Mutational steps on a nanobody against chemotaxis protein CheW

Target, CheW from Bacteroidota: MENQKTVEINSYLIFKIGEEEFAAHASKVQRILELQPITTIPKAQKYMKGVINLMGKVLPVIDARSKMGLPEKEPDNNTCIIVLEIKKGLRVVETGIIVDSVQSVIEIQKQEIQDPPALGVEVNTDFIHGLVKQDDKFIMILDVDNVFSTEEVVKLKEVSEDEPIEEVEKVHED

Starting nanobody (VHH): QVQLVESGGGLVQVGGSLRLSCVVSGSVSSIFEIGWYRQAPGKRREMVADIVVNGNLNYAGSVKGRFTISRDNAKKTSYLQMNNVKPEDTGVYYCRLMLSGGYWGQGTQVTVSS

Predicted structure:
């Protein structure tokens, strides 16, 4: 790879879950959506809020607070859904994660990224790529492809392929 | 405080063209994800086009090939070029900046007449 070509876009989307700031590489972010009504699926897994219709496709939506082990929070006007592309082995799925807010896009150079410190014995950190210090606080960089286990990715794929989206608009009544 | 102001709406004949602008002002470092939405009478607001955080462009199927979204980060402005307009393009057009949870403009009316 050439140096000019491998000076990749080092753009990261910064978002909040609780009081903590997280980052995801821009290449993994398909889009950002406002929070919208989520259709609950019978027998949905506990980590799944449900599904939404994204341009004719079924998109499973996950609560990022639940995934991170944080307390639940009532949505507000800052709450939105980040649509991520997750690659696990040969599987590629899209999922929406509910976050408390979207903050900015910043450039993060690889040499600025520090290894994550130990977070405690009960915290799985496979989903954390690293940390970066900005001013007087840290931003936790996600390893997006490791946020979900292989089993969870299989279930996300099944939901996105098997569950129909019910339309709530009355456009077709006539 | 962030404010979005759409302009450029109006009356346009079927097959004609119109260019909408959205100027973002206030405490904003960049317009990293911005989109255009529209609302026809009696319908839900729908996405028309957006520029997502990685720079990719997305279009609703009904406008693909006819509309072009662009942005100028230096001017904090997004544009929607509407070509070959159809009656179903009639509606109020809103821009949306994805910051915090999203900011909306007040909208600009586009009316397509035969």
């Amino acid at each position: 790879m050439e140096n000019q070509k491998t000076v990749e876009i080092n753009s990261y989307l910064i978002f909040k879950i609780g009081e903590e700031e997280f980052a995801a590489h821009a290449s993994k972010v398909q889009r950002i959506l406002e929070l919208q009504p989520i259709t609950t699926i019978p027998k949905a897994q506990k980590y799944m809020k449900g599904v939404i219709n994204l341009m004719g496709k079924v998109l499973p939506v996950i609560d990022a607070r639940s995934k991170m082990g944080l307390p639940e929070k009532e949505p507000d006007n800052n709450t939105c859904i980040i649509v991520l592309e997750i690659k696990k082995g040969l599987r590629v799925v899209e999922t929406g994660i509910i976050v408390d807010s979207v903050q900015s896009v910043i450039e993060i150079q690889k040499q600025e990224i520090q290894d994550p410190p130990a977070l405690g014995v009960e915290v799985n950190t496979d989903f954390i790529h690293g940390l970066v210090k900005q001013d007087d606080k840290f931003i936790m960089i996600l390893d997006v492809d490791n946020v979900f286990s292989t089993e969870e990715v299989v279930k996300l794929k099944e939901v996105s392929e098997d569950e129909p989206i019910e339309e709530v608009e009355k456009v077709h009544e006539d | 405080q962030v404010q979005l102001v759409e302009s450029g709406g109006g009356l346009v004949q079927v097959g004609g063209s119109l260019r909408l602008s959205c100027v973002v002002s206030g405490s904003v470092s960049s317009i990293f994800e911005i989109g255009w939405y529209r609302q026809a009478p009696g319908k839900r607001r729908e996405m028309v086009a957006d520029i997502v955080v990685n720079g990719n462009l997305n279009y609703a199927g009904s406008v693909k090939g006819r509309f072009t979204i662009s942005r100028d980060n230096a001017k904090k402005t997004s544009y929607l070029q509407m070509n070959n307009v159809k009656p179903e393009d009639t509606g109020v057009y809103y821009c949306r900046l994805m910051l915090s949870g999203g900011y909306w403009g007040q909208g600009t009316q586009v009316t397509v007449s035969s």

The modelled site centred on two stretches of the target, Val29 to Glu34 and Val102 to Val105, both largely strand. From the binder's CDR1, Phe32 lay against the second stretch and Glu33 against the first. CDR2 covered target Val29 to Arg31, while CDR3 reached target Ile32 and the backbone of target Val102. Salt bridges joined binder Asp50 to target Arg31 and binder Arg96 to target Glu34.

Numbering is sequential along each chain and follows no antibody scheme. All structures and effects were computed rather than measured, each outcome resting on a model's assessment of the predicted interface. Each step mutated the incumbent, the best design up to that point.

1. E33F replaced the CDR1 glutamate that lay against target Arg31 and Ile32 and hydrogen-bonded to the Ile32 backbone. Predicted binding strength was far lower than for the incumbent, and the mutation was dropped. The variant could not be placed reliably on the target. A rigid aromatic ring was probably too bulky so close to the strand.

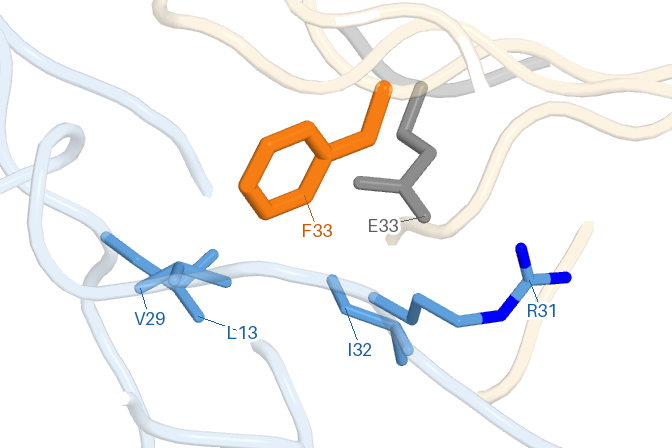
E33F beside target Leu13, Val29, Arg31 and Ile32, with the old side chain gray, the new one orange and target residues blue. In every panel, a dashed line is a polar contact in that particular model; the text follows the consensus of the predictions, so the two can differ.

2. E33D+G102S shortened that glutamate and changed a CDR3 glycine that had no steady target contact. The modelled interaction was essentially undisturbed, so the incumbent stayed. In a shifted pose, Asp33 kept the backbone hydrogen bond but lost the packing, while Ser102 hydrogen-bonded to target Glu34 and binder Asn54 to the backbone of target Val29. New polar contacts may have offset lost packing.

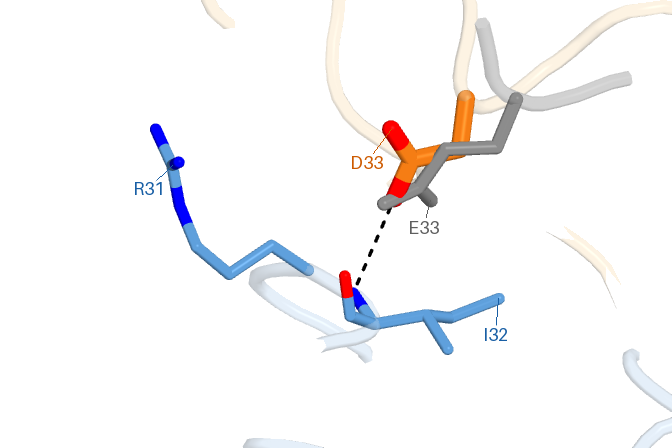
E33D with target Arg31 and Ile32.

3. F32L+R96I changed the ring resting on target Val102, Ser104 and Val105, and the arginine paired with target Glu34. In this mutant, predicted binding was greatly diminished, and the pair was discarded. No dependable pose emerged. Reduced hydrophobic cover, the missing salt bridge or both could have been responsible.

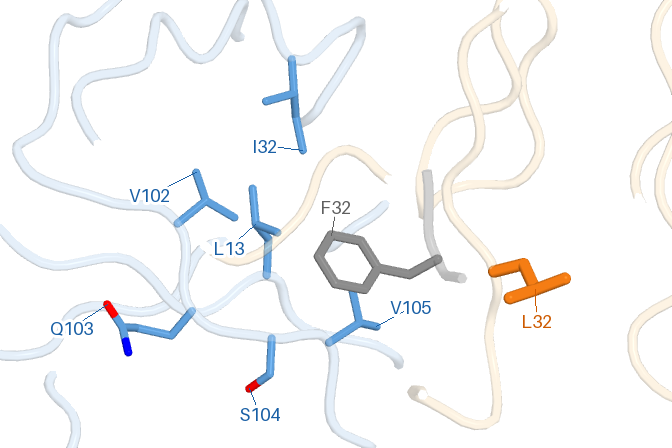
F32L with target Leu13, Ile32 and Val102 to Val105.

4. N54I altered a CDR2 asparagine that only grazed target Ala26, Ser27 and Val29. Applied to the incumbent, it yielded a much looser binder in the prediction and was not kept. Its placement was uncertain, and such light original contacts hardly explained the loss. The polar amide may have supported the loop's shape or suited a partly exposed position.

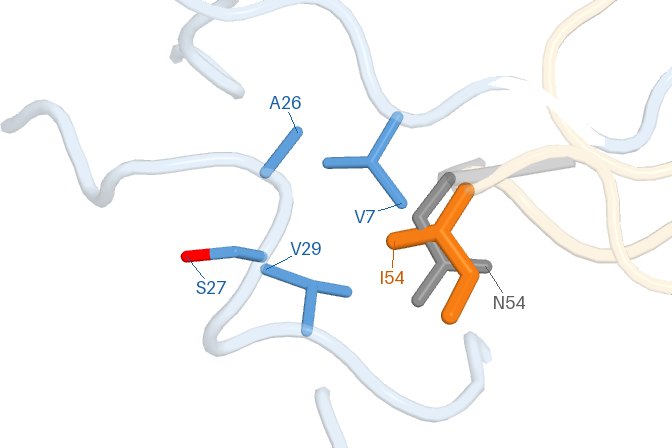
N54I with target Val7, Ala26, Ser27 and Val29.

5. N54V put a smaller hydrophobic residue at the same lightly contacting position. Computed binding strength was far below the incumbent's, and Asn54 stayed. Again the model found no convincing arrangement, which suggested that isoleucine's extra carbon had not been the main problem.

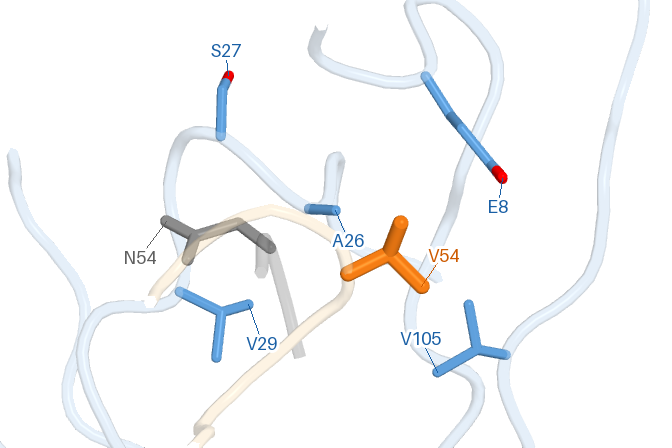
N54V with target Glu8, Ala26, Ser27, Val29 and Val105.

6. Y59F+L99F changed a CDR2 tyrosine without steady target contact and a CDR3 leucine that brushed target Val102 and Gln103. The mutations left the predicted interaction about as it was, and neither was retained. Phe99 settled against target Gln103, and Phe59 just reached target Met55. These contacts probably buried too little hydrophobic surface to matter.

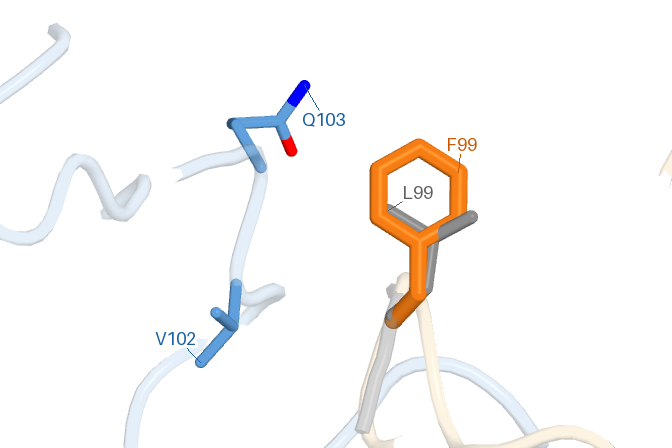
L99F with target Val102 and Gln103.

7. N54Y placed a large aromatic side chain where asparagine had skimmed target Ala26, Ser27 and Val29. The mutant's modelled binding was sharply diminished, leaving the incumbent in place. There was no trustworthy pose to inspect. Together with isoleucine and valine, tyrosine suggested that this position needed something both small and polar.

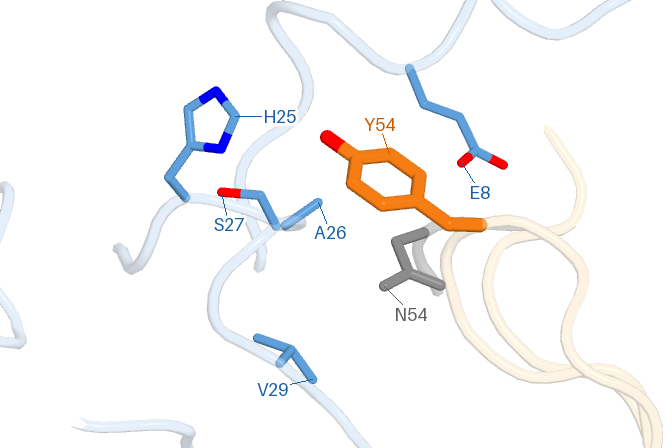
N54Y with target Glu8, His25, Ala26, Ser27 and Val29.

8. E33T+G101Q replaced the glutamate on target Arg31 and Ile32, and a CDR3 glycine in faint contact with target Asn77, Asn78 and Cys80. The pair yielded a looser predicted binder and was set aside. The binding geometry was unresolved. Threonine may have lacked reach, or glutamine may have crowded the target loop, but the effects could not be separated.

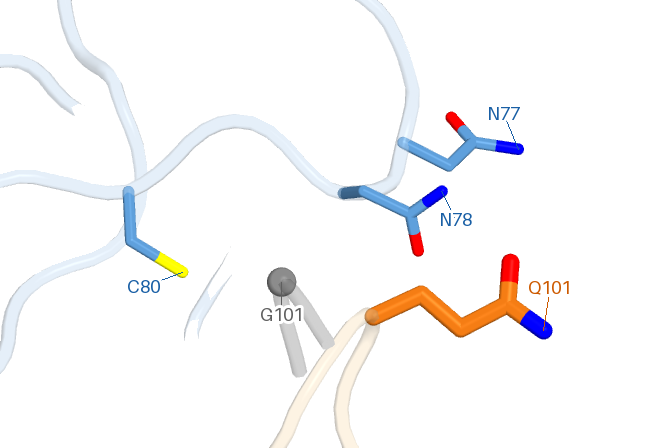
G101Q with target Asn77, Asn78 and Cys80.

9. V52N exchanged the CDR2 valine lying against target Gln30 and Arg31 for an amide. Predicted binding strength seemed level with the incumbent, which was kept. Asn52 contacted target Gln30 and hydrogen-bonded to its backbone, and binder Phe32 gained contact with target Ile32. These gains possibly balanced the packing lost on target Arg31.

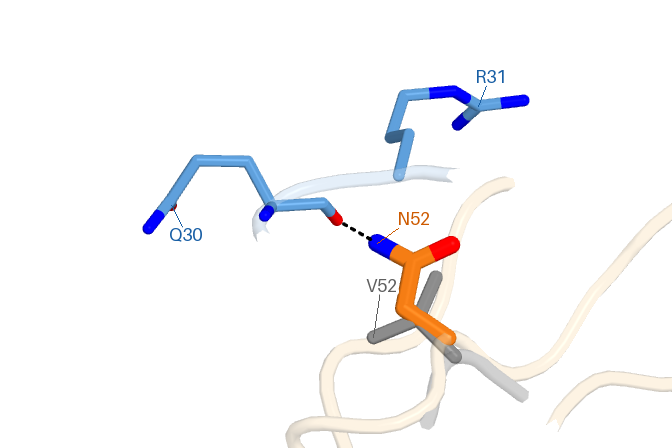
V52N with target Gln30 and Arg31.

10. V52E gave that same valine's place, beside target Gln30 and Arg31, to an acid. The mutation undermined the computed interaction and was dropped. No reliable pose was obtained, despite the nearby positive charge. With binder Asp50 already paired to target Arg31, a second carboxylate may have added mainly repulsion and a desolvation cost.

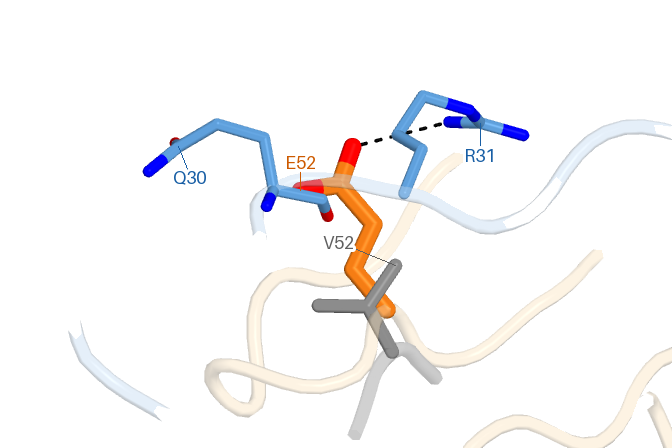
V52E with target Gln30 and Arg31.

11. E33P substituted proline for the glutamate that touched target Arg31 and hydrogen-bonded to the backbone of target Ile32. The mutant showed enhanced predicted binding and became the incumbent. The pose shifted, seating Pro33 against target Ile32 and Val105, while binder Phe32 left Val105. Binder Val52 reached target Val29, and binder Ser100 gained packing and a hydrogen bond at target Asn78. The compact nonpolar ring probably suited the hydrophobic patch and may have stiffened CDR1.

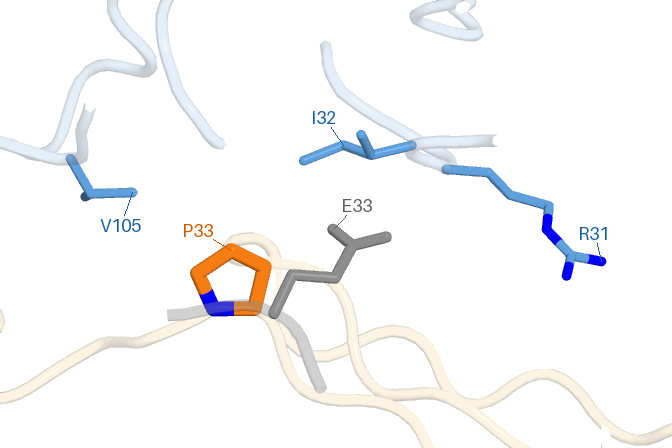
E33P with target Arg31, Ile32 and Val105.

12. P33S+D50R changed the proline on target Ile32 and Val105, and the aspartate salt-bridged to target Arg31. Applied to the new incumbent, it yielded a binder expected to be far looser and was rejected. The model could not settle on a complex. Setting arginine against arginine was a plausible cause, although the loss of proline's packing could also have contributed.

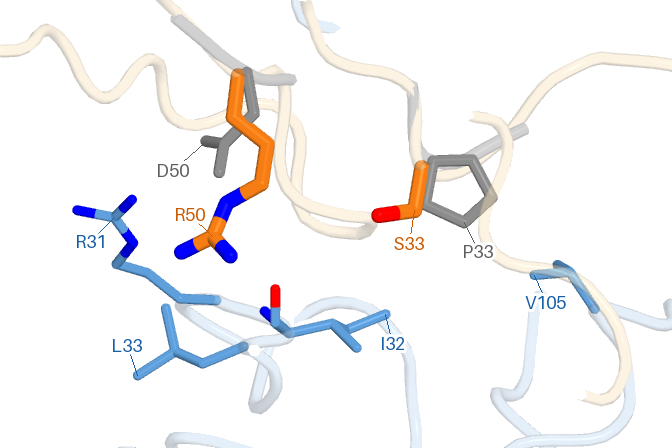
P33S+D50R, laid onto the earlier design's pose, with target Arg31, Ile32, Leu33 and Val105.

13. I31V trimmed a CDR1 isoleucine that rested on target Glu8 in the incumbent. Modelled binding strength was higher, and the mutation was carried forward alongside Pro33. Val31 made only glancing contact with target Ser11 and Val105, so the contacts did not explain the gain.

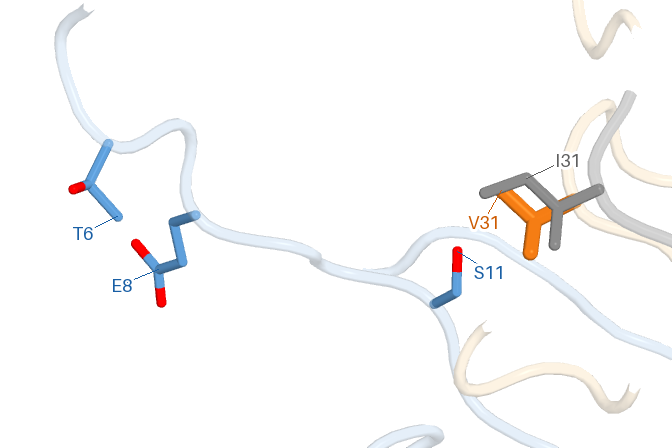
I31V with target Thr6, Glu8 and Ser11.

14. P33Q+N54T replaced the proline on target Ile32 and Val105, and the asparagine that by then hydrogen-bonded to the backbone of target Val29. With this pair the predicted interaction was reinforced, giving a new incumbent. In another pose shift, Gln33 lay against target Arg31 and Ile32 and restored the hydrogen bond to the Ile32 backbone. Thr54 met target Ala26, and binder Phe32 gained target Leu13, Ala26 and Val29, while binder Ser29 and Val52 lost packing. Glutamine offered glutamate's reach with a neutral amide able to donate to a backbone carbonyl, and threonine remained small and polar. Either may have helped, but neither was tested alone.

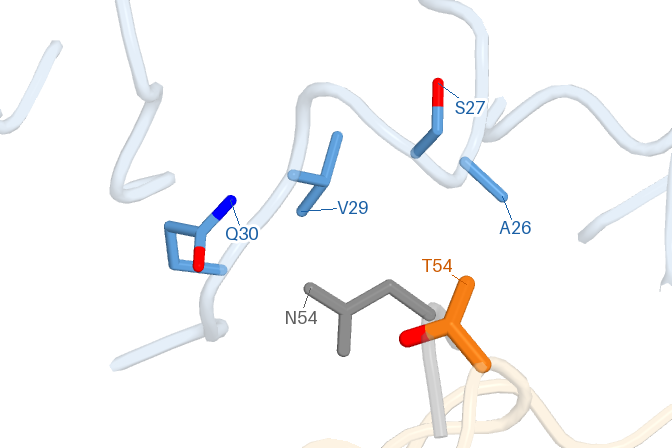
N54T with target Ala26, Ser27, Val29 and Gln30.

15. V31I+V53I enlarged two binder valines, Val31 just touching target Val105 and Val53 just touching target Ala26. The mutant's computed binding was enhanced, and both mutations were kept. The restored Ile31 had no steady target contact, Ile53 brushed target Ile9, Ser11 and Ala26, and the backbone of binder Gly101 hydrogen-bonded to target Asn78. The direct contacts explained little, and a subtle adjustment of the loops may have contributed.

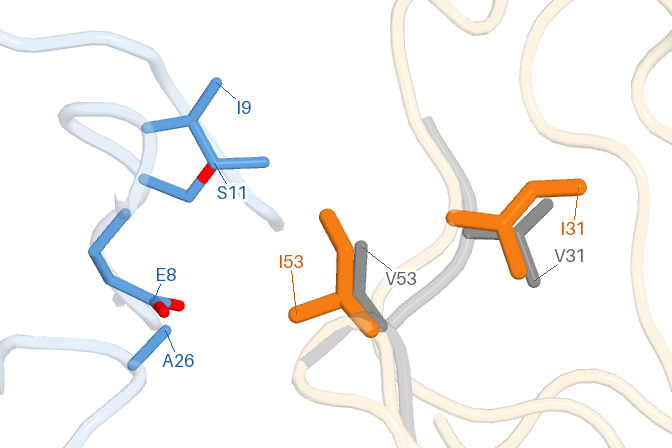
V31I+V53I with target Glu8, Ile9, Ser11 and Ala26.

The best design overall came from step 15. It differed from the start by E33Q+V53I+N54T and was predicted to bind far better, with a confidently modelled interface.

Final sequence: QVQLVESGGGLVQVGGSLRLSCVVSGSVSSIFQIGWYRQAPGKRREMVADIVITGNLNYAGSVKGRFTISRDNAKKTSYLQMNNVKPEDTGVYYCRLMLSGGYWGQGTQVTVSS

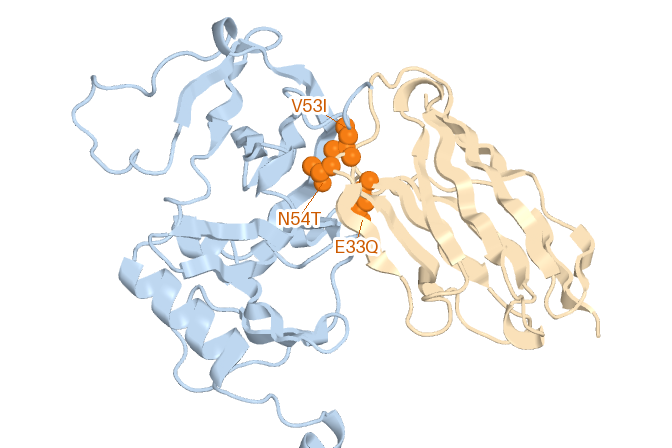
The whole final complex, with the target pale blue, the binder pale orange and the side chains that differ from the start as orange spheres.

The predictions favored a binder that covered the target's hydrophobic residues while hydrogen-bonding to its backbone. Binder Phe32 supplied an aromatic ring against target Leu13, Ala26, Val29, Ile32 and Val105, and binder Met98 and framework Met47 added nonpolar contact with target Ile32 and Leu33, and with Met55, respectively. At binder position 33, glutamine reached the target Ile32 backbone, and proline offered an alternative through packing. The small CDR3 residues Ser100 and Gly101 hydrogen-bonded to target Asn78, with Ser100 also holding the backbone of target Val102. Every incumbent kept an acid at binder position 50 for target Arg31 and a base at 96 for target Glu34, and position 54 fared best with a small polar residue.

The predictions argued against an aromatic ring at binder position 33, an acid at 52, and hydrophobic or bulky side chains at 54. They also discouraged shrinking binder Phe32 or removing either salt bridge, although that evidence came only from paired mutations.